Designing a nanobody against a STAS/SEC14 domain-containing protein

The target is a STAS/SEC14 domain-containing protein from Flavobacteriaceae, and the sequence used here may be a single domain of it. The binding site spans a stretch of strand, the loop that follows it, and a helical surface carrying both charged and nonpolar side chains.

Target sequence: MEKVYSLNFGNLIFYENYVVSIVNEGVEFKKEENDVLLQIARKHFGNIPYGFISYRMYSYSVDPMVYKESSQEENIKAIAIVSSKEVNNLSFEIEKLFFSKELQHFEQLDEAVNWIKNILDSYRPKKAI

Starting nanobody: QVQLVESGGGSVQAGGSLRLSCAASGTISLIYDIGWFRQAPGKEREGVAALSTVSGSTYYADSVKGRFTVSLDNAKNTVYLQMNSLKPEDTALYYCAASLVDVLDNWRESEIDYWGQGTQVTVSA

The predicted pose of the binder on its target:
Amino acid sequence: MEKVYSLNFGNLIFYENYVVSIVNEGVEFKKEENDVLLQIARKHFGNIPYGFISYRMYSYSVDPMVYKESSQEENIKAIAIVSSKEVNNLSFEIEKLFFSKELQHFEQLDEAVNWIKNILDSYRPKKAI
Amino acid sequence: QVQLVESGGGSVQAGGSLRLSCAASGTISLIYDIGWFRQAPGKEREGVAALSTVSGSTYYADSVKGRFTVSLDNAKNTVYLQMNSLKPEDTALYYCAASLVDVLDNWRESEIDYWGQGTQVTVSA
């Protein structure tokens, strides 16, 4: 079951244990935007471990320092970046340097969703070894 | 971080007018909807009027339609509530409120991210 939030700078689509962000064309995605995103995600997920998918349908800039802040979120377990080959750039390598947890790039959304779900399986209630 | 400060409350006789102001400061560029709630003694806080900073769309509670007007001055970062044809039933503490998401179709207390401290409006018969 999904829930959609319309923000000044984009849209967030919430699923049971991951969120998909679609940021508007031309936005400068910095600390202030990330703070809003984290505030909404904390309210939505509470204590549930979750994944974040940045679905980059449009061109916008990202200050990689936001990932240092996102690393401090206990319940964010992984970040996936989804973009076509045309929007791939060296910024992904810089972004990986700033995020202390799992961060991966994909060309297709369903690949990112599957990867996120696999990582989140390790945070389900523990079973006997 | 958004701060909201109301002003313009006071006492007025029925049929009179007042204009409330709410000055917004901080990271206000990220506010989606901004507007007004009120709480009468012994009642729950209710949505009064709001507007979208993105589309300019407005919301009004049925009890105030045609009498109240919400507006925004972007240059001053101030939202106004013009209250005309005031009734004793409009007596309440009026709060400025802001949401980071689009909630105009459901302008309810649970959807609000930032609140002001309130300004009293008293309408005497």

On the target, Lys3, Tyr5, Ser6 and Leu7 lie in the strand and Asn8 and Phe9 in the loop, while Glu32, Glu33, Asp35, Val36, Gln39, Ile40 and Lys43 form the helical part. Residues are numbered sequentially along each chain, not by an antibody scheme. All structures and outcomes described here are computed, and none has been measured. Each variant is made from and compared with the reference, the best design so far, which at first is the starting nanobody.

What happens when the nanobody receives Ser29→Asp in CDR1?

Prediction: The modelled interaction gets weaker. Ser29 makes a backbone hydrogen bond to target Asn8, whereas the aspartate variant cannot be placed reliably on the target. A negative charge may be unwelcome near the acidic part of the site. Ser29 stays.

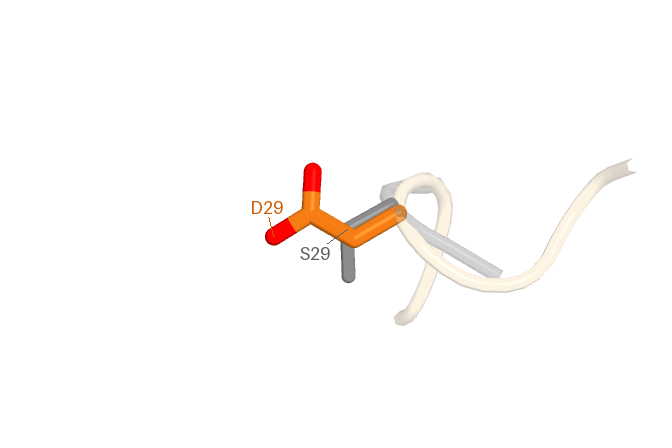
Ser29→Asp, with the old side chain gray and the new one orange; target residues are blue in close-ups, but none is near enough to be drawn here. Each close-up shows one of several predicted models, with close polar atoms joined by dashes; the description keeps to bonds found in a majority of the models.

How does Tyr114→Asn in CDR3 compare with the reference?

Prediction: Computed binding is essentially unchanged. Tyr114 only grazes target Gln39, and asparagine makes no lasting contact, so the ring seems to contribute little in this design. The reference keeps its tyrosine.

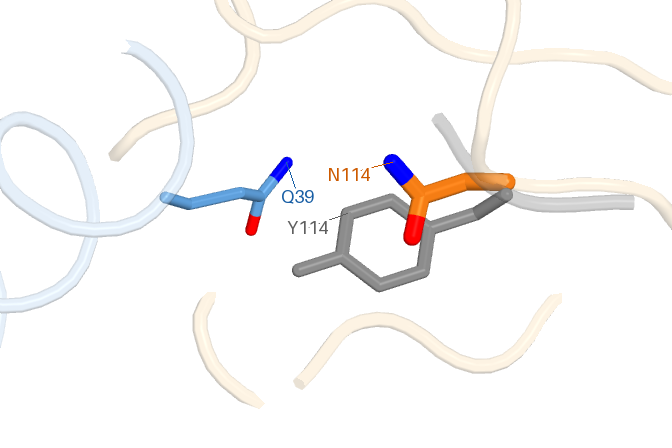
Tyr114→Asn beside target Gln39.

What follows from pairing Ser29→Glu in CDR1 with Asp102→Leu in CDR3?

Prediction: The pair is predicted to weaken binding and is set aside. In the reference, Ser29 bonds to target Asn8, and Asp102 pairs its backbone with that of target Ser6. The variant has no dependable binding geometry. Another acid at position 29 echoes the aspartate result, but either substitution could be responsible.

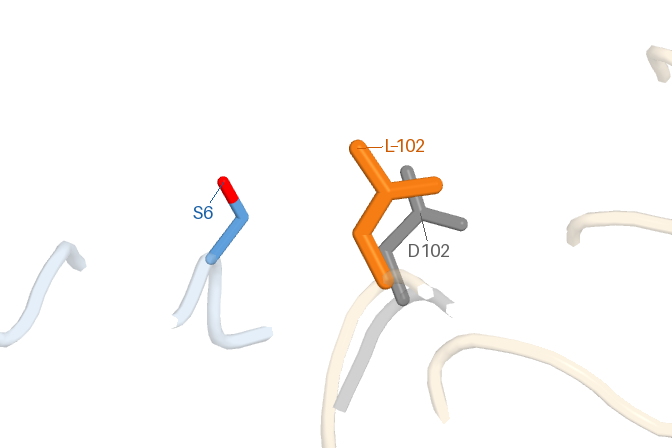
Asp102→Leu beside target Ser6.

What does Tyr32→Leu in CDR1 do?

Prediction: Computed binding goes down sharply. The binder's Tyr32 lies against target Ser6, Leu7 and Asn8, where strand turns into loop, and with leucine no convincing complex forms. A broad, flat ring probably covers this stretch in a way that a smaller, branched side chain cannot. Tyr32 is retained.

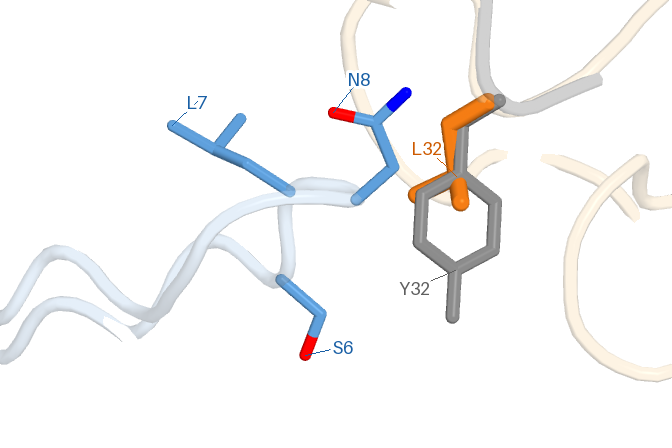
Tyr32→Leu with target Ser6, Leu7 and Asn8.

How do Ser29→Thr in CDR1 and Asp113→Tyr in CDR3 fare together?

Prediction: They are expected to enhance affinity, and both enter the reference. Asp113 offers a hydrogen bond to target Gln39, whereas Tyr113 rests against Gln39, Ile40 and Lys43. The binder's Leu100 also gains packing against Gln39, and its Tyr114 now hydrogen bonds to that residue. Thr29 merely brushes target Asn8, where serine has a backbone hydrogen bond. Wider coverage of the helix is the likelier source of the gain, although neither substitution is tested alone.

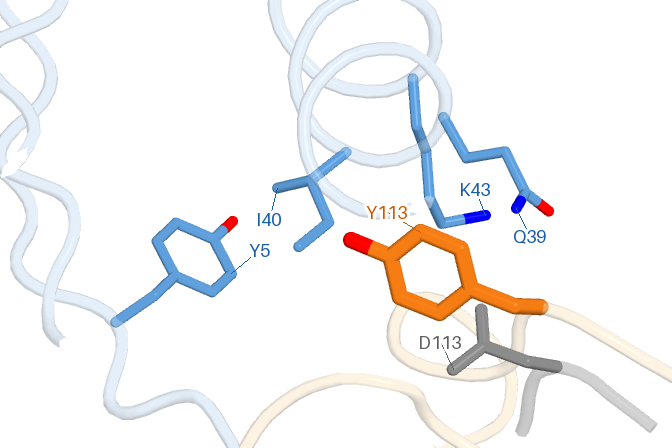
Asp113→Tyr with target Tyr5, Gln39, Ile40 and Lys43.

What is the effect of Tyr32→Asp in CDR1 with Leu100→Ser in CDR3?

Prediction: This variant scores far below the reference and is dropped. Tyr32 covers target Ser6, Leu7 and Asn8, while Leu100 sits against target Val36, Gln39 and Ile40. With small polar side chains at both positions, the nanobody finds no reliable placement, plausibly because it loses packing on strand and helix at once.

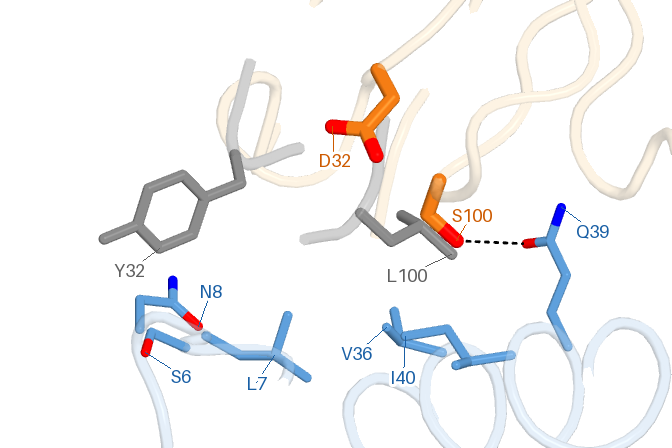
Leu100→Ser and Tyr32→Asp with target Ser6, Leu7, Asn8, Val36, Gln39 and Ile40.

Which way does Thr27→Arg in CDR1 move the design?

Prediction: Computed binding goes down, so Thr27 stays. Threonine rests against target Glu32, and arginine keeps that contact while adding a salt bridge to the same residue. These contacts do not explain the loss, which shows that a new salt bridge is no guarantee of improvement.

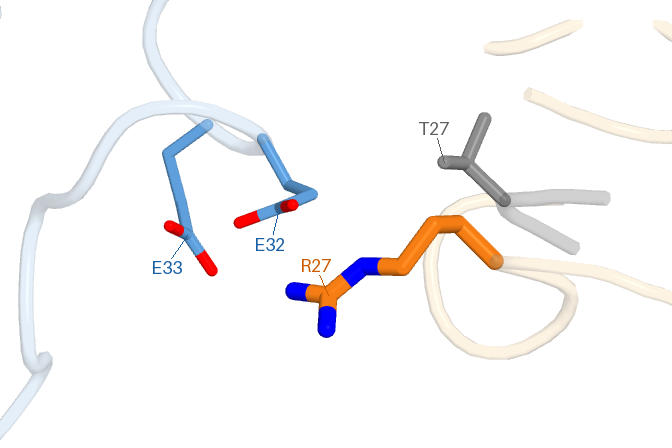
Thr27→Arg with target Glu32 and Glu33.

What comes of combining Thr27→Leu with Asp102→Leu?

Prediction: The modelled interaction gets much weaker, and neither substitution is kept. The reference has Thr27 against target Glu32 and Asp102 bonded to the backbone of target Ser6, but the variant's position is too uncertain to assign contacts. Leu102 has now appeared in two losing pairs, which casts suspicion on it without isolating it.

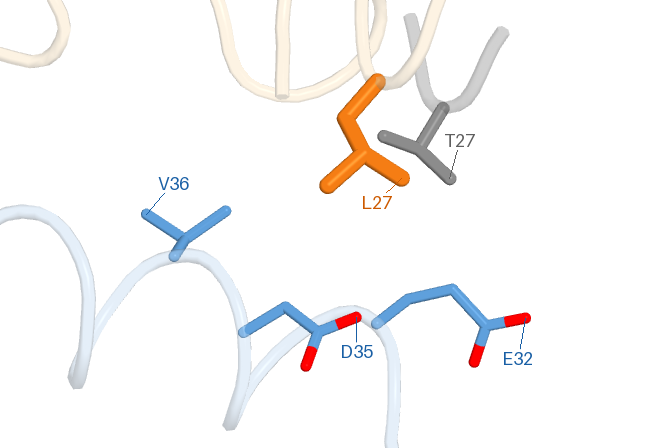
Thr27→Leu with target Glu32, Asp35 and Val36.

How does the design respond to Tyr32→Phe in CDR1 and Ser110→Trp in CDR3?

Prediction: The combination is expected to reduce affinity. Phe32 covers target Ser6, Leu7 and Asn8 just as tyrosine does. Position 110 goes from a glancing contact with target Lys43 to a backbone hydrogen bond, and the binder's Leu30 gains a backbone hydrogen bond to target Asn8. Nothing in these contacts accounts for the decline; the missing hydroxyl or the bulk of tryptophan might. The reference is unchanged.

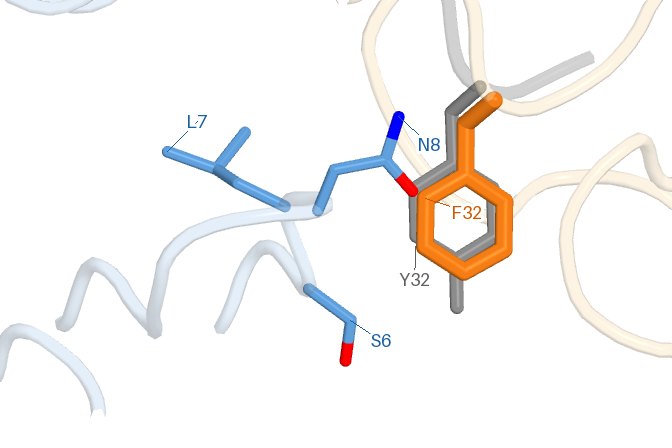
Tyr32→Phe with target Ser6, Leu7 and Asn8.

What about Leu100→Val and Ile112→Ser, both in CDR3?

Prediction: Together they are predicted to weaken binding greatly and are discarded. Leu100 reaches target Val36, Gln39 and Ile40, and Ile112 makes a backbone hydrogen bond to target Lys43. The variant yields no trustworthy complex. Valine may be too short to reach the helix, or serine may alter the shape of the loop.

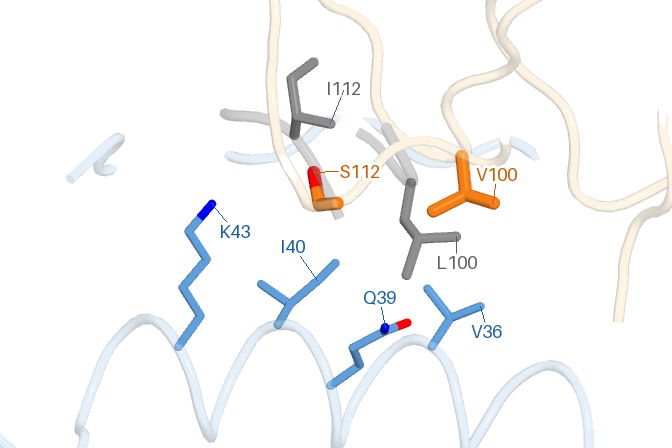
Leu100→Val and Ile112→Ser with target Val36, Gln39, Ile40 and Lys43.

Where does Tyr114→Asp in CDR3 leave the design?

Prediction: It scores far below the reference, which keeps Tyr114. That tyrosine now hydrogen bonds to target Gln39, and the aspartate variant has no well-defined placement. Asparagine is tolerated here in the starting design, where the bond is absent. The position may matter more with Tyr113 beside it, or the negative charge itself may be the problem.

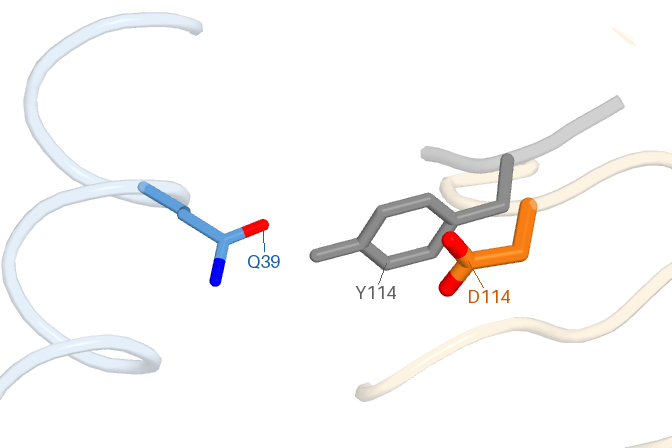
Tyr114→Asp beside target Gln39.

What does Thr29→Arg in CDR1 bring?

Prediction: The modelled interaction gets stronger, and Arg29 is carried forward. Threonine hardly reaches target Asn8, whereas the long, positively charged arginine forms salt bridges with target Glu32 and Glu33. Charge complementarity is a reasonable explanation, and it also fits the losses seen in the variants with aspartate or glutamate here.

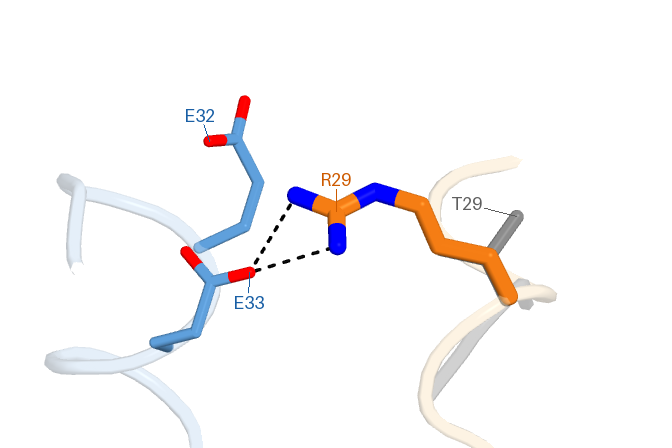
Thr29→Arg with target Glu32 and Glu33.

How do Leu100→Glu and Asp102→Leu in CDR3 perform?

Prediction: Computed binding goes down steeply, and the reference stands. Leu100 touches target Val36 and Gln39, but Glu100 keeps only Val36. Leu102 preserves the backbone pairing with target Ser6 and also leans on that residue.

Elsewhere, the binder's Ile112 and Tyr114 lose their hydrogen bonds to target Lys43 and Gln39, although its Ser110 gains a backbone bond to Lys43. Binder Arg29 comes near the like charge of target Lys30, while binder Arg108 is no longer close to target Lys3. A carboxylate on a partly nonpolar patch could be unsettling CDR3, but the two substitutions cannot be separated.

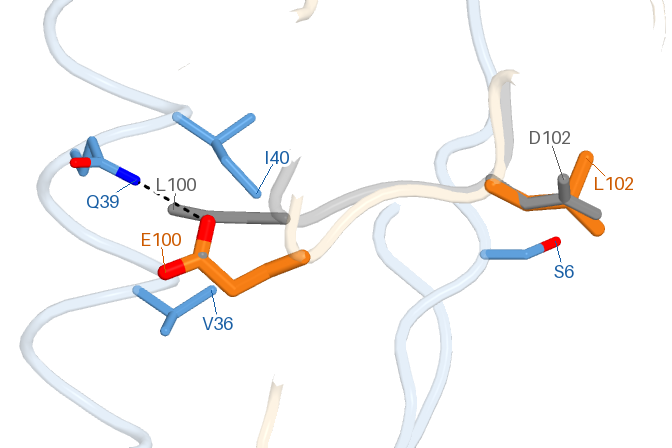
Leu100→Glu and Asp102→Leu with target Ser6, Val36, Gln39 and Ile40.

What is the result of Tyr113→Arg in CDR3?

Prediction: The substitution is predicted to weaken binding. Tyrosine lies across target Gln39, Ile40 and Lys43, while arginine only hydrogen bonds to Gln39, much as the original aspartate does. Among other shifts, the binder's Leu100 loses contact with Gln39, and its Leu30 trades target Val36 for Glu33. This suggests that ring packing suits position 113 better than a polar link alone, and Tyr113 remains.

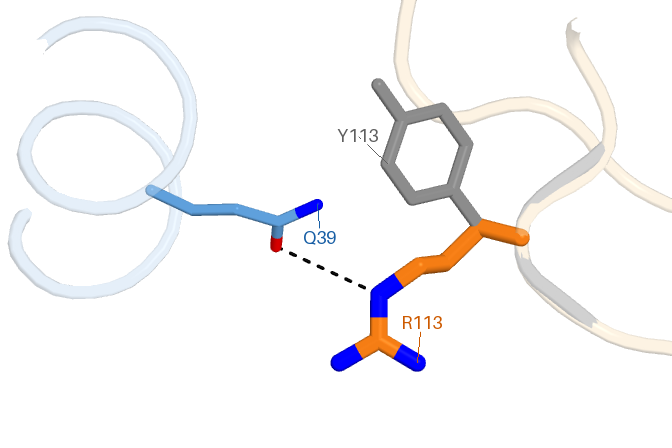
Tyr113→Arg beside target Gln39, with the old binder laid onto the new pose.

How does Val101→Arg in CDR3 affect the design?

Prediction: It is expected to reduce affinity, so Val101 is kept. Valine nestles among target Tyr5, Leu7 and Ile40, bridging strand and helix, and arginine retains only Tyr5. The salt bridge from binder Glu111 to target Lys3 also disappears. This hydrophobic spot appears to prefer a compact nonpolar side chain to a long charged one.

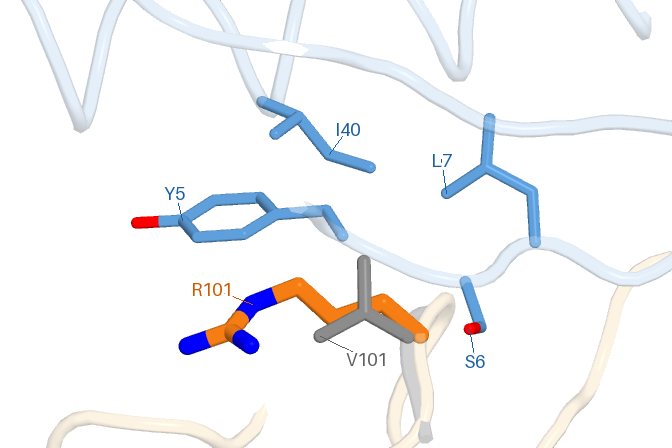
Val101→Arg with target Tyr5, Ser6, Leu7 and Ile40.

What happens with Leu30→Phe in CDR1?

Prediction: Computed binding goes up, and Phe30 joins the reference. Leucine contacts target Phe9, Glu32 and Val36; phenylalanine keeps them all and adds Glu33. The binder's Leu100 also regains target Ile40, and its Arg108 is no longer near target Lys3. The larger ring probably fills the space between the target's loop and helix more completely.

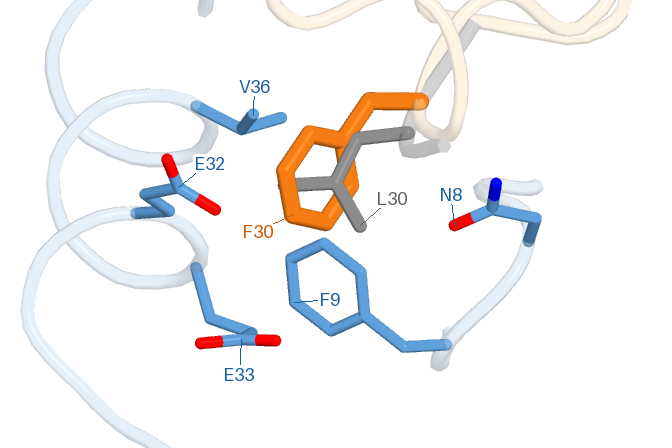
Leu30→Phe with target Asn8, Phe9, Glu32, Glu33 and Val36.

How does Thr27→Arg in CDR1 fare alongside Arg108→Glu in CDR3?

Prediction: The pair is predicted to strengthen binding, and both substitutions are adopted. Thr27 only skims target Glu32, whereas Arg27 lies along it, forms a salt bridge with target Asp35 and hydrogen bonds to target Gln39. Position 108 makes no persistent contact before or after, though glutamate might better suit the positive charge of target Lys3.

Arg27 on its own loses in an earlier reference, where its salt bridge goes to Glu32. With Arg29 now engaging that glutamate and Phe30 in place, it may be steered toward other partners. Its share of the gain cannot be separated from that of Glu108.

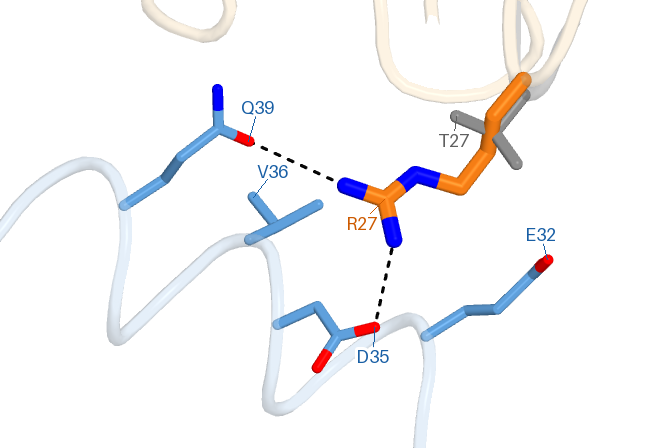
Thr27→Arg with target Glu32, Asp35, Val36 and Gln39.

What do Leu100→Phe and Asp102→Gln in CDR3 do together?

Prediction: The variant scores below the reference and is not kept. Phe100 adds target Val36 to leucine's contacts with Gln39 and Ile40, and Gln102 maintains the backbone pairing with target Ser6. Binder Glu111 gains packing against target Tyr5, but binder Arg27 loses its hydrogen bond to Gln39. The larger ring may crowd that region, or replacing Asp102 may carry a cost of its own.

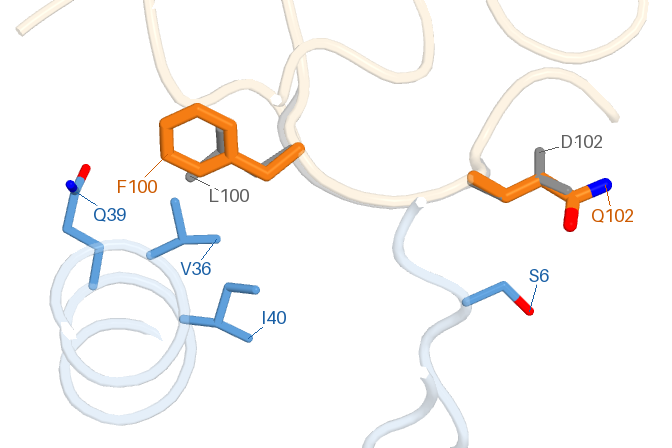
Leu100→Phe and Asp102→Gln with target Ser6, Val36, Gln39 and Ile40.

The best design overall carries Thr27→Arg, Ser29→Arg, Leu30→Phe, Arg108→Glu and Asp113→Tyr. It scores far above the starting nanobody, and its interface is modelled with confidence.

Final sequence: QVQLVESGGGSVQAGGSLRLSCAASGRIRFIYDIGWFRQAPGKEREGVAALSTVSGSTYYADSVKGRFTVSLDNAKNTVYLQMNSLKPEDTALYYCAASLVDVLDNWEESEIYYWGQGTQVTVSA

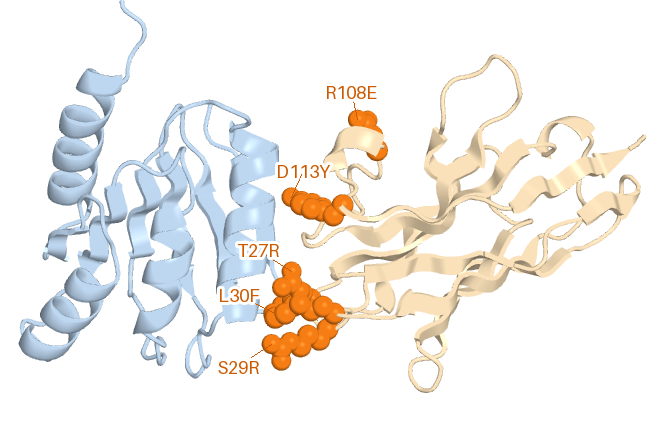
The whole final complex, with the target pale blue, the binder pale orange and the side chains that differ from the start as orange spheres.

In CDR1, the predictions favor positive charge facing the acidic part of the helix, together with aromatic packing. Binder Arg29 pairs with target Glu32 and Glu33, and Arg27 reaches target Asp35, though it is favored only in a design that also has Arg29, Phe30 and Glu108. Phe30 suits the surface around target Phe9 and Val36, and Tyr32 covers target Ser6 through Asn8.

In CDR3, they favor nonpolar Leu100 and Val101 around target Ile40, the ring of Tyr113 against target Ile40 and Lys43, and Tyr114 bonded to target Gln39. Supporting links run from binder Asp102 to the backbone of target Ser6, from binder Glu111 to target Lys3 and Tyr5, and from binder Ile112 to target Lys43.

The predictions argue against acids at binder positions 29 and 114, loss of the ring at 32, and arginine at 101 or 113. Every variant that replaces Leu100 or Asp102 also loses, so both are best left in place, although neither is ever changed alone.